The target is Archease from a Deltaproteobacteria bacterium.

Target sequence: MMVTRARDPGPFVREIEHTADLGLEVEAPSLPLLFERAGLGMLALMIDLAAVEPRERVAIALAADDREALLHDWLQHLLVRLQAGPFAMSELAVEEVSERALRAWGAGERVDRGRHRLYTEVKGVTYHRLALRETAGGWWARIILDV

Starting minibinder: RRRTEGLSLAELIEQIDPRFDPFVAEARRRGLADEADILAFVYIAAQRSGDRELYEAVKDFMDDLREALFA

The predicted pose of the binder on its target:
Amino acid sequence: MMVTRARDPGPFVREIEHTADLGLEVEAPSLPLLFERAGLGMLALMIDLAAVEPRERVAIALAADDREALLHDWLQHLLVRLQAGPFAMSELAVEEVSERALRAWGAGERVDRGRHRLYTEVKGVTYHRLALRETAGGWWARIILDV
Amino acid sequence: RRRTEGLSLAELIEQIDPRFDPFVAEARRRGLADEADILAFVYIAAQRSGDRELYEAVKDFMDDLREALFA
């Protein structure tokens, strides 16, 4: 009678590092408004936007290969500004979104740990299952965040 | 004071890694002046470059900034 050993090279057991991912689903009647809602929706996961005063505007201009890439780059840009400024935007205005370009501004202020409560740590905006589609009611997107 | 605590974001961006120099130069050529705007450009450029080492380096830098923010 043969006994199978635990070190048999046949078993494929891999250690999986689990990181909780968080998805956003966004709907809007127009593409500029979808970008605004996606941006504010992501930022609201990270900081209490009600406490963020729109004291200063910053201009944002982006270029990418297509609208899906623009959406990714838009969210990643906002994420970097929040964490590196650190600058929190409570108002977003997307003035134009073409197939390959975005022109916008955000309004907010430098993060102040005494006034601004911070929530979820978002590590990045992924390309995983990223989708942007025109619908009968306007536009729909799915974004997966690395948390 | 510790070295990293005394550096501006502009100084930190310039010290990330010399392999980022072309990305920083391109951001400045495009007229980006805000240090966080430049870092966002560099992050996205590294992510799209296909160079795993560059991408991991900018991610590690952002991890440090995030840890300081949430400390």

All structures and binding verdicts here come from computation, and none has been tested at the bench.

The first step is p.Asp37Asn + p.Met62Gln. Binder Asp37, in helix 3, forms a salt bridge with target Arg81, while Met62, in helix 4, rests on target Val80. Predicted affinity is much lower, so the starting sequence remains the working design. Asn37 hydrogen-bonds to target His77, and Gln62 to target Gln83. Giving up both a charge pair and a hydrophobic contact probably costs more than these bonds return.

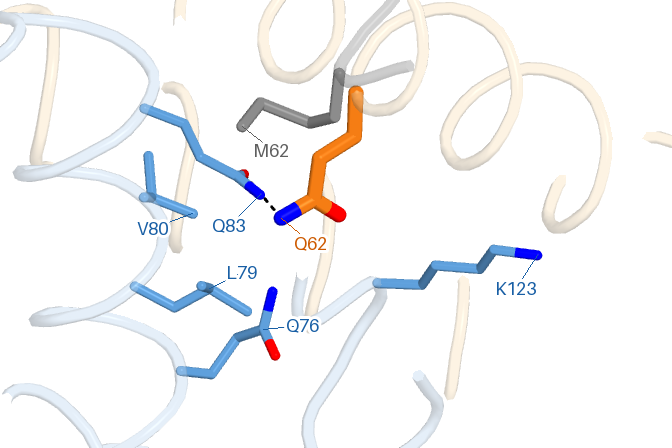
Close-up of p.Met62Gln with target Gln76, Leu79, Val80, Gln83 and Lys123, showing the old side chain in gray, the new one in orange and target residues in blue. These views use one predicted model apiece and draw its polar contacts as dashes; the description keeps to bonds found in a majority of the models.

Next, p.Gln47Asn shortens a helix 3 residue that lies against target Tyr127. This is predicted to be very damaging. Asn47 still reaches Tyr127 and hydrogen-bonds to target His72 and the Val125 backbone, but binder Arg66 and Leu69 lose contacts farther away. The shorter side chain may make its bonds at the expense of helix 4's fit.

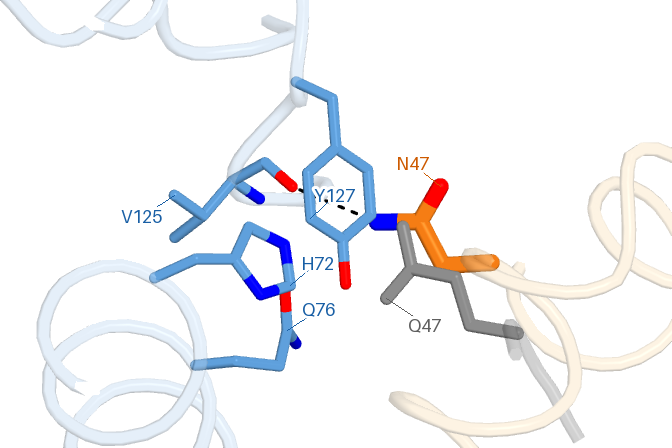
Position 47 in p.Gln47Asn, with target His72, Gln76, Val125 and Tyr127.

The edit p.Asp37Lys reverses the charge on a salt-bridge partner of target Arg81. Predicted binding is far weaker. Lys37 leans on target His77 and brings its positive charge close to Arg81, so repulsion likely replaces attraction.

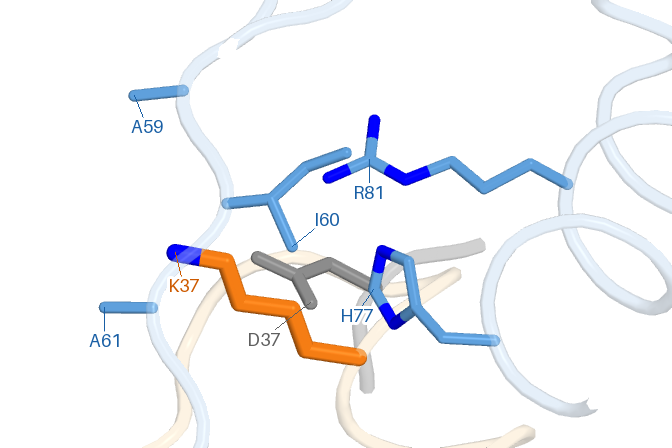
The p.Asp37Lys edit beside target Ala59, Ile60, Ala61, His77 and Arg81.

With p.Asp37Tyr, the same partner of target Arg81 becomes aromatic. The edit is predicted to be tolerated, with no real gain, and is not kept. Tyr37 packs against target His77 and hydrogen-bonds to the backbone of target Ala61. These contacts may offset the salt bridge, which is apparently replaceable.

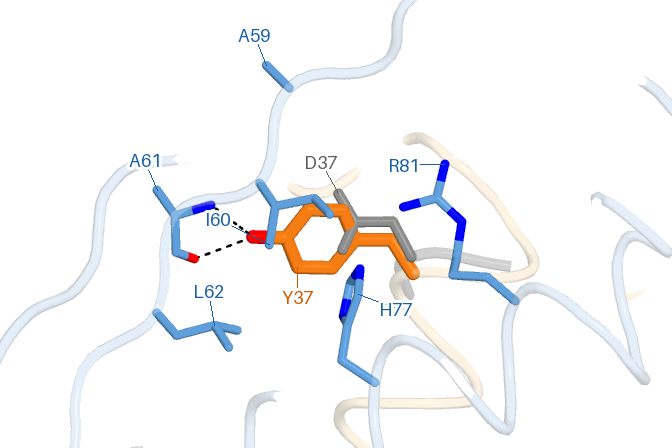
The p.Asp37Tyr edit among target Ala59, Ile60, Ala61, Leu62, His77 and Arg81.

The step p.Asp37Ser + p.Leu65Ala shrinks both the aspartate paired with target Arg81 and a helix 4 leucine touching target Ala84. Predicted affinity is about the same, and the working design stays. Ser37 hydrogen-bonds to Arg81, Ala65 still meets Ala84, and binder Met62 now reaches Ala84 too, perhaps covering for the smaller neighbor.

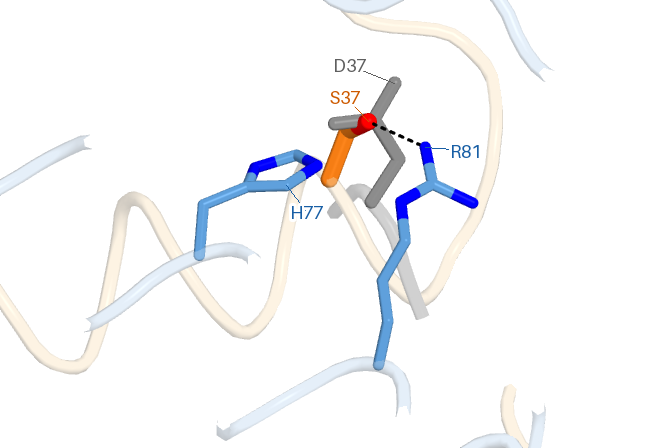
Close-up of p.Asp37Ser with target His77 and Arg81.

In p.Leu65Thr, that leucine against target Ala84 is changed alone. The result is inferior by the score. Thr65 keeps the contact, so the contacts offer little explanation. Threonine is polar and beta-branched, and may suit this helix less well than leucine or alanine.

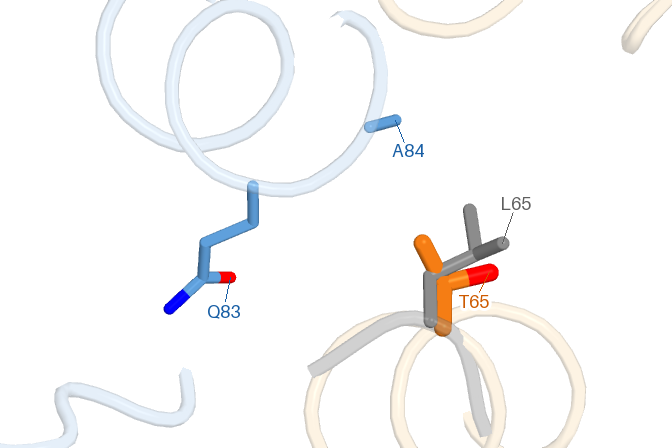
Position 65 in p.Leu65Thr, with target Gln83 and Ala84.

Now p.Asp37Asn comes by itself, neutralizing the residue that pairs with target Arg81. It is predicted to impair binding, though less than it does together with p.Met62Gln, which suggests that Met62 matters too. Asn37 hydrogen-bonds to target His77 and Arg81, while binder Arg66 and Leu69 lose contacts. Lost charge cannot be the whole reason, since tyrosine is tolerated here.

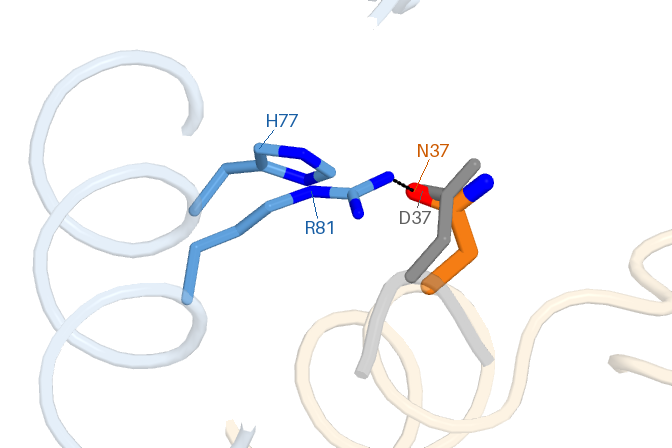
The p.Asp37Asn edit next to target His77 and Arg81.

The pair p.Arg48Ile + p.Leu69Arg involves two helices. Binder Arg48, in helix 3, forms a salt bridge with target Asp73. Binder Leu69, in helix 4, nestles among target Pro86, Val111 and Leu118, and its backbone hydrogen-bonds to target Arg113. Predicted binding weakens sharply. Ile48 settles on target Tyr127, while Arg69 keeps Pro86 and bonds to the target Ala84 backbone but loses the other partners. Both the broken salt bridge and a charge in a hydrophobic patch could be responsible.

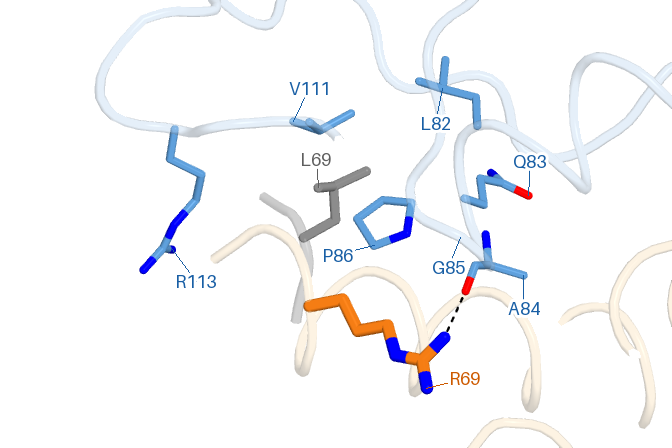
Close-up of p.Leu69Arg with target Leu82, Gln83, Ala84, Gly85, Pro86, Val111 and Arg113.

In p.Ile44Asp + p.Leu69His, the residues replaced are a helix 3 isoleucine lying on target Asp73 and Gln76, and the leucine among target Pro86, Val111 and Leu118. The variant is far inferior by the score, and no reliable bound arrangement emerges. An aspartate facing Asp73 would probably be repelled, and histidine may fill the leucine's place poorly, but the effects cannot be separated.

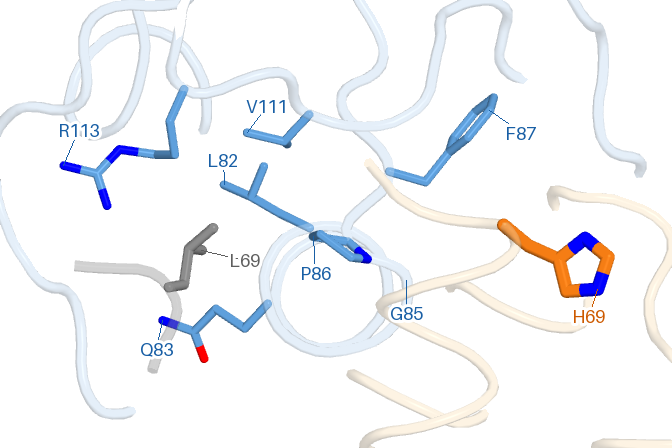
The p.Leu69His edit overlaid on the earlier design's pose, with target Leu82, Gln83, Gly85, Pro86, Phe87, Val111 and Arg113.

Near the end of helix 4, p.Phe70Asn replaces a ring that covers target Leu118 and Glu121. Predicted affinity is lower. Asn70 only grazes target Arg113, and the backbone bond from binder Leu69 to that arginine disappears. Asparagine seems too small and polar to hold this end of the helix down.

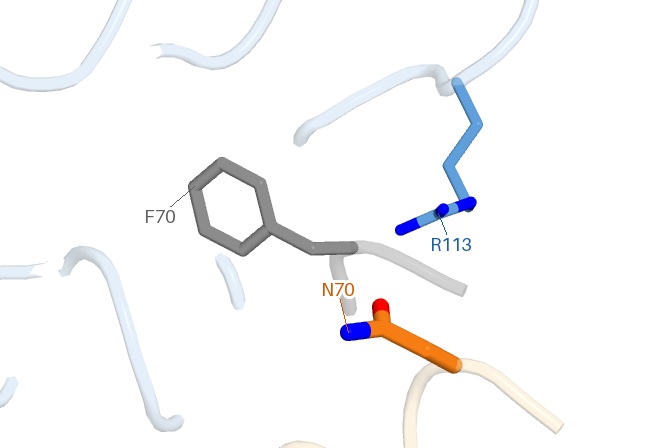
The p.Phe70Asn edit near target Arg113, with the old binder overlaid on the new pose.

The edit p.Asp34Ala alters a binder loop residue that also forms a salt bridge with target Arg81. It is predicted to be severely damaging, leaving the binder without a dependable placement. The charge pair may matter, and an aspartate just ahead of helix 3 could also stabilize the start of that helix.

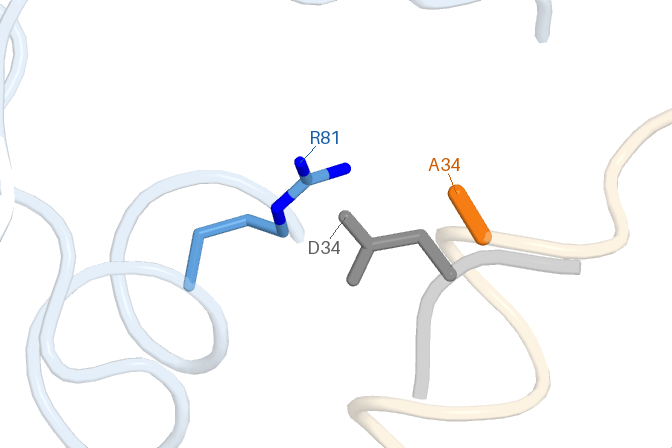
The p.Asp34Ala edit overlaid on the earlier design's pose, with target Arg81.

Over in helix 1, p.Leu9Val trims a side chain that touches target Ala84. Predicted binding is weaker. Val9 makes no lasting contact with the target, probably for lack of reach, and binder Arg66 and Leu69 lose some packing as well.

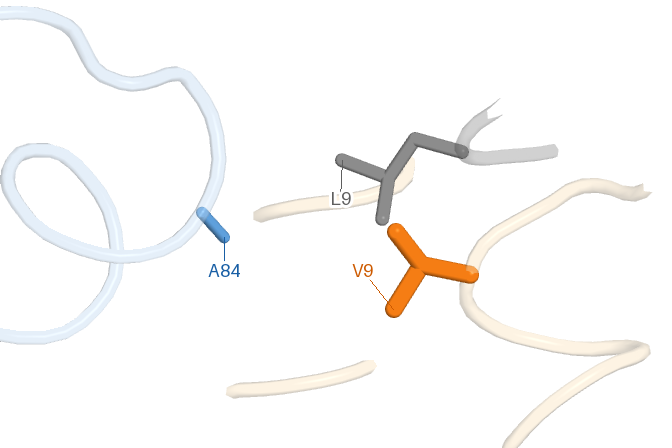
Position 9 in p.Leu9Val, with target Ala84.

The step p.Asp37Glu + p.Leu39Gln lengthens the acid paired with target Arg81 and changes a helix 3 leucine resting on target Val80. Together they are predicted to impair binding greatly. Glu37 retains the salt bridge and adds packing on target His77, and Gln39 still touches Val80. A polar amide against valine is a plausible cause, although neither edit is tried alone.

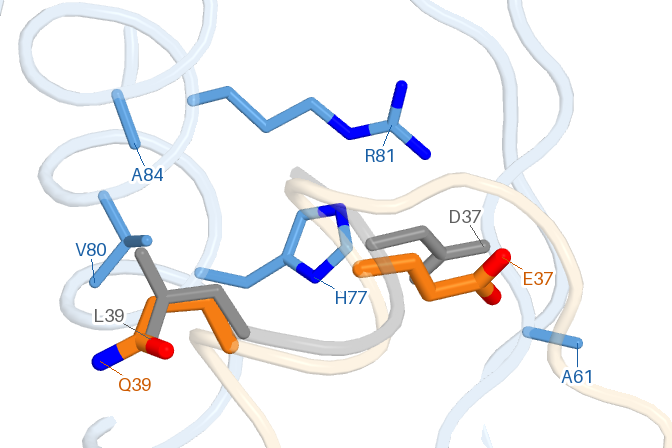
Close-up of p.Asp37Glu + p.Leu39Gln with target Ala61, His77, Val80, Arg81 and Ala84.

With p.Arg48Glu, the binder's salt-bridge partner for target Asp73 switches charge. Predicted affinity comes out lower. Glu48 hydrogen-bonds to target Tyr127 instead, which apparently does not repay the lost attraction to Asp73.

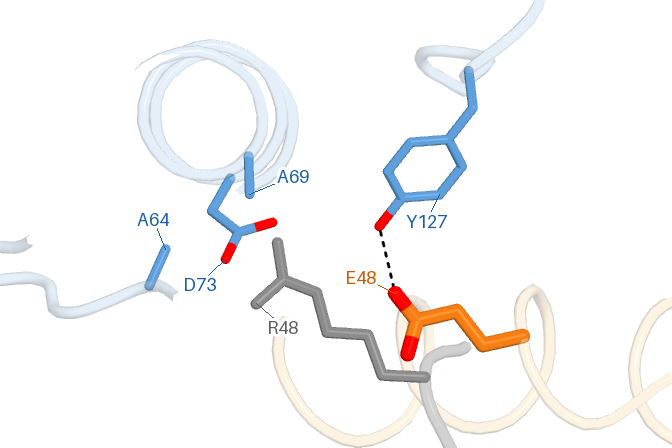
The p.Arg48Glu edit among target Ala64, Ala69, Asp73 and Tyr127.

In p.Asp34Lys + p.Tyr43Lys, lysines replace the loop aspartate paired with target Arg81 and a helix 3 tyrosine lying across target Gln76 and Val80. Predicted binding is much weaker, and the docking is too uncertain to read contacts from. Lys34 could repel Arg81, and Lys43 gives up aromatic packing. Since losing Asp34 is already costly by itself, this says little about position 43.

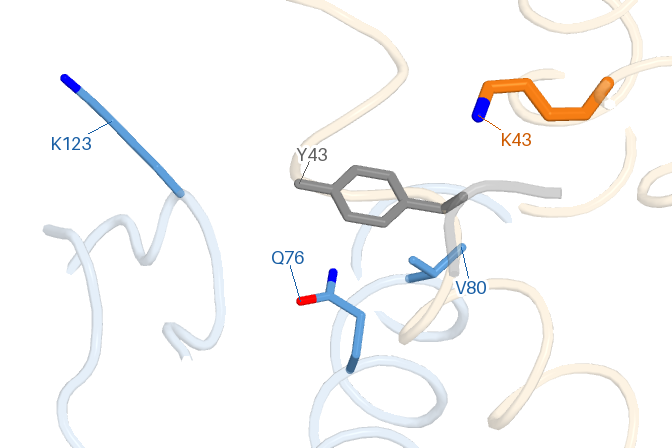
The p.Tyr43Lys edit overlaid on the earlier design's pose, with target Gln76, Val80 and Lys123.

The pair p.Tyr43Trp + p.Arg48Tyr enlarges the ring on target Gln76 and Val80 and replaces the arginine paired with target Asp73. This design is inferior by the score. Trp43 keeps the old contacts and adds target Leu79. Tyr48 packs against target Tyr127 and hydrogen-bonds to it, while binder Gln47 loses its hold there. As in the other Arg48 variants, the missing salt bridge may be the problem, leaving tryptophan's own effect unknown.

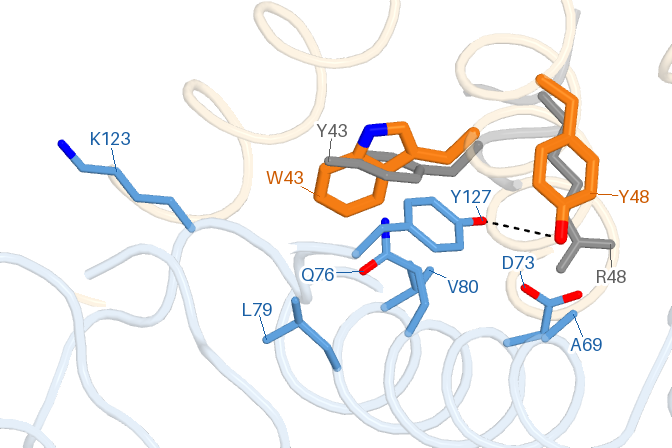
Close-up of p.Tyr43Trp + p.Arg48Tyr with target Ala69, Asp73, Gln76, Leu79, Val80, Lys123 and Tyr127.

Back in helix 1, p.Glu14Val changes a residue with no persistent target contact. It is predicted to be advantageous and joins the working design. Val14 does not engage the target either, though binder Arg66 gains a hydrogen bond to target Gln83. The effect is presumably indirect, and the contacts do not establish its cause.

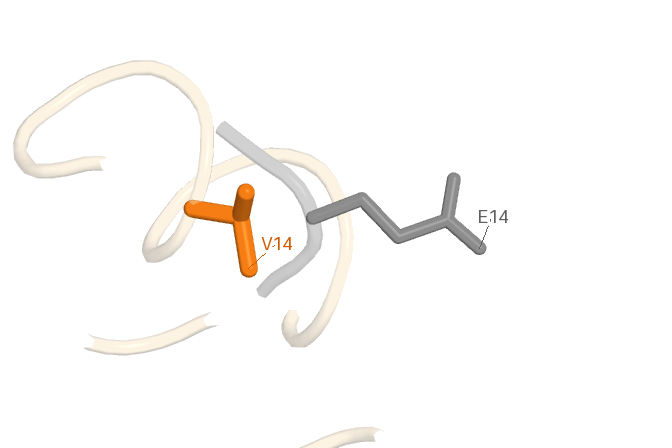
Close-up of p.Glu14Val, with no target residue near enough to be drawn.

On that background comes p.Gln47Glu + p.Phe70His. Here binder Gln47 touches target Tyr127 and hydrogen-bonds to target His72 and the Val125 backbone, while Phe70 covers target Leu118 and Glu121. The pair is predicted to improve binding, and both edits are carried forward. Glu47 keeps Tyr127 and His72 and trades the Val125 bond for one to target Gln76. His70 preserves the ring's packing, and binder Arg66 now leans on Glu121 while losing its bond to target Gln83. Glutamate retains glutamine's reach, and histidine may be a more comfortable neighbor for Glu121, but neither can be credited alone.

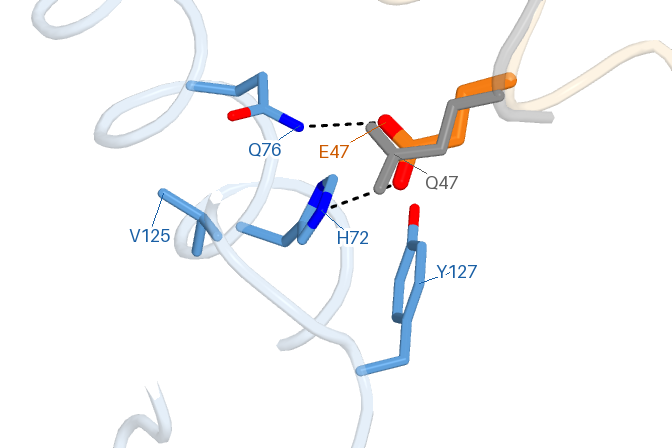
Position 47 in p.Gln47Glu, with target His72, Gln76, Val125 and Tyr127.

Then p.His70Arg swaps the ring on target Leu118 and Glu121 for a long, positively charged chain. Predicted affinity is lower, so His70 stays. Arg70 keeps Leu118, bonds through its own backbone to target Arg113 and reaches the backbone of target Tyr119, but leaves Glu121. Considering the asparagine result too, this position seems to prefer a ring spanning both Leu118 and Glu121.

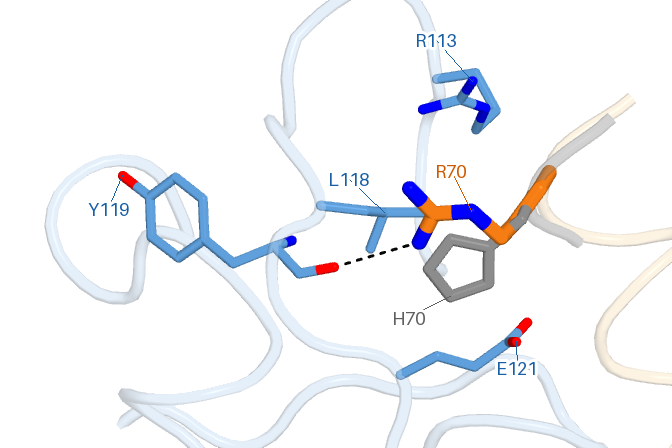
The p.His70Arg edit with target Arg113, Leu118, Tyr119 and Glu121.

The best design overall carries p.Glu14Val + p.Gln47Glu + p.Phe70His. It is far superior to the start by the score, and its interface is predicted with confidence.

Final sequence: RRRTEGLSLAELIVQIDPRFDPFVAEARRRGLADEADILAFVYIAAERSGDRELYEAVKDFMDDLREALHA

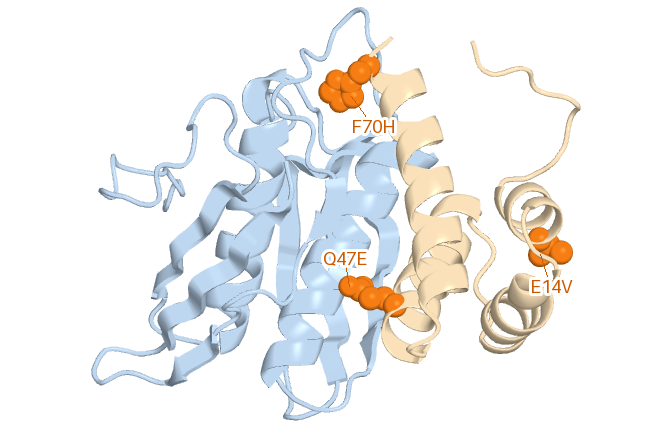
The whole final complex, with the target in pale blue, the binder in pale orange and side chains that differ from the start as orange spheres.

For this target, the predictions favor hydrophobic cover over the helix bearing Val80 and Ala84. Binder Leu39, Tyr43 and Met62 meet target Val80, while Leu9 and Leu65 meet target Ala84. Binder Ala36, Ala40 and Ile44 line the same helix, though the alanines are never varied. Position 9 appears to need leucine's length, whereas position 65 accepts alanine, at least alongside Ser37.

Around that core, the predictions favor complementary charges: binder Arg48 opposite target Asp73, and Asp37 opposite target Arg81, with tyrosine a tolerated alternative at 37. Binder Asp34 is worth keeping, even though its salt bridge is not seen in the final model. Position 47 does best with the reach of glutamine or glutamate toward target His72 and Tyr127.

At the end of helix 4, the favored arrangement has binder Leu69 among target Pro86, Val111 and Leu118, a ring at 70, and backbone bonds to target Arg113. Binder Arg66 supports this with a salt bridge to target Glu121. Valine is preferred to glutamate at binder position 14, away from the interface.

The predictions disfavor positive charge near target Arg81, loss of the partner for target Asp73, and polar replacements at hydrophobic contacts, although much of the evidence on those replacements comes from paired edits. A new hydrogen bond often fails to make up for the packing or charge pair it displaces.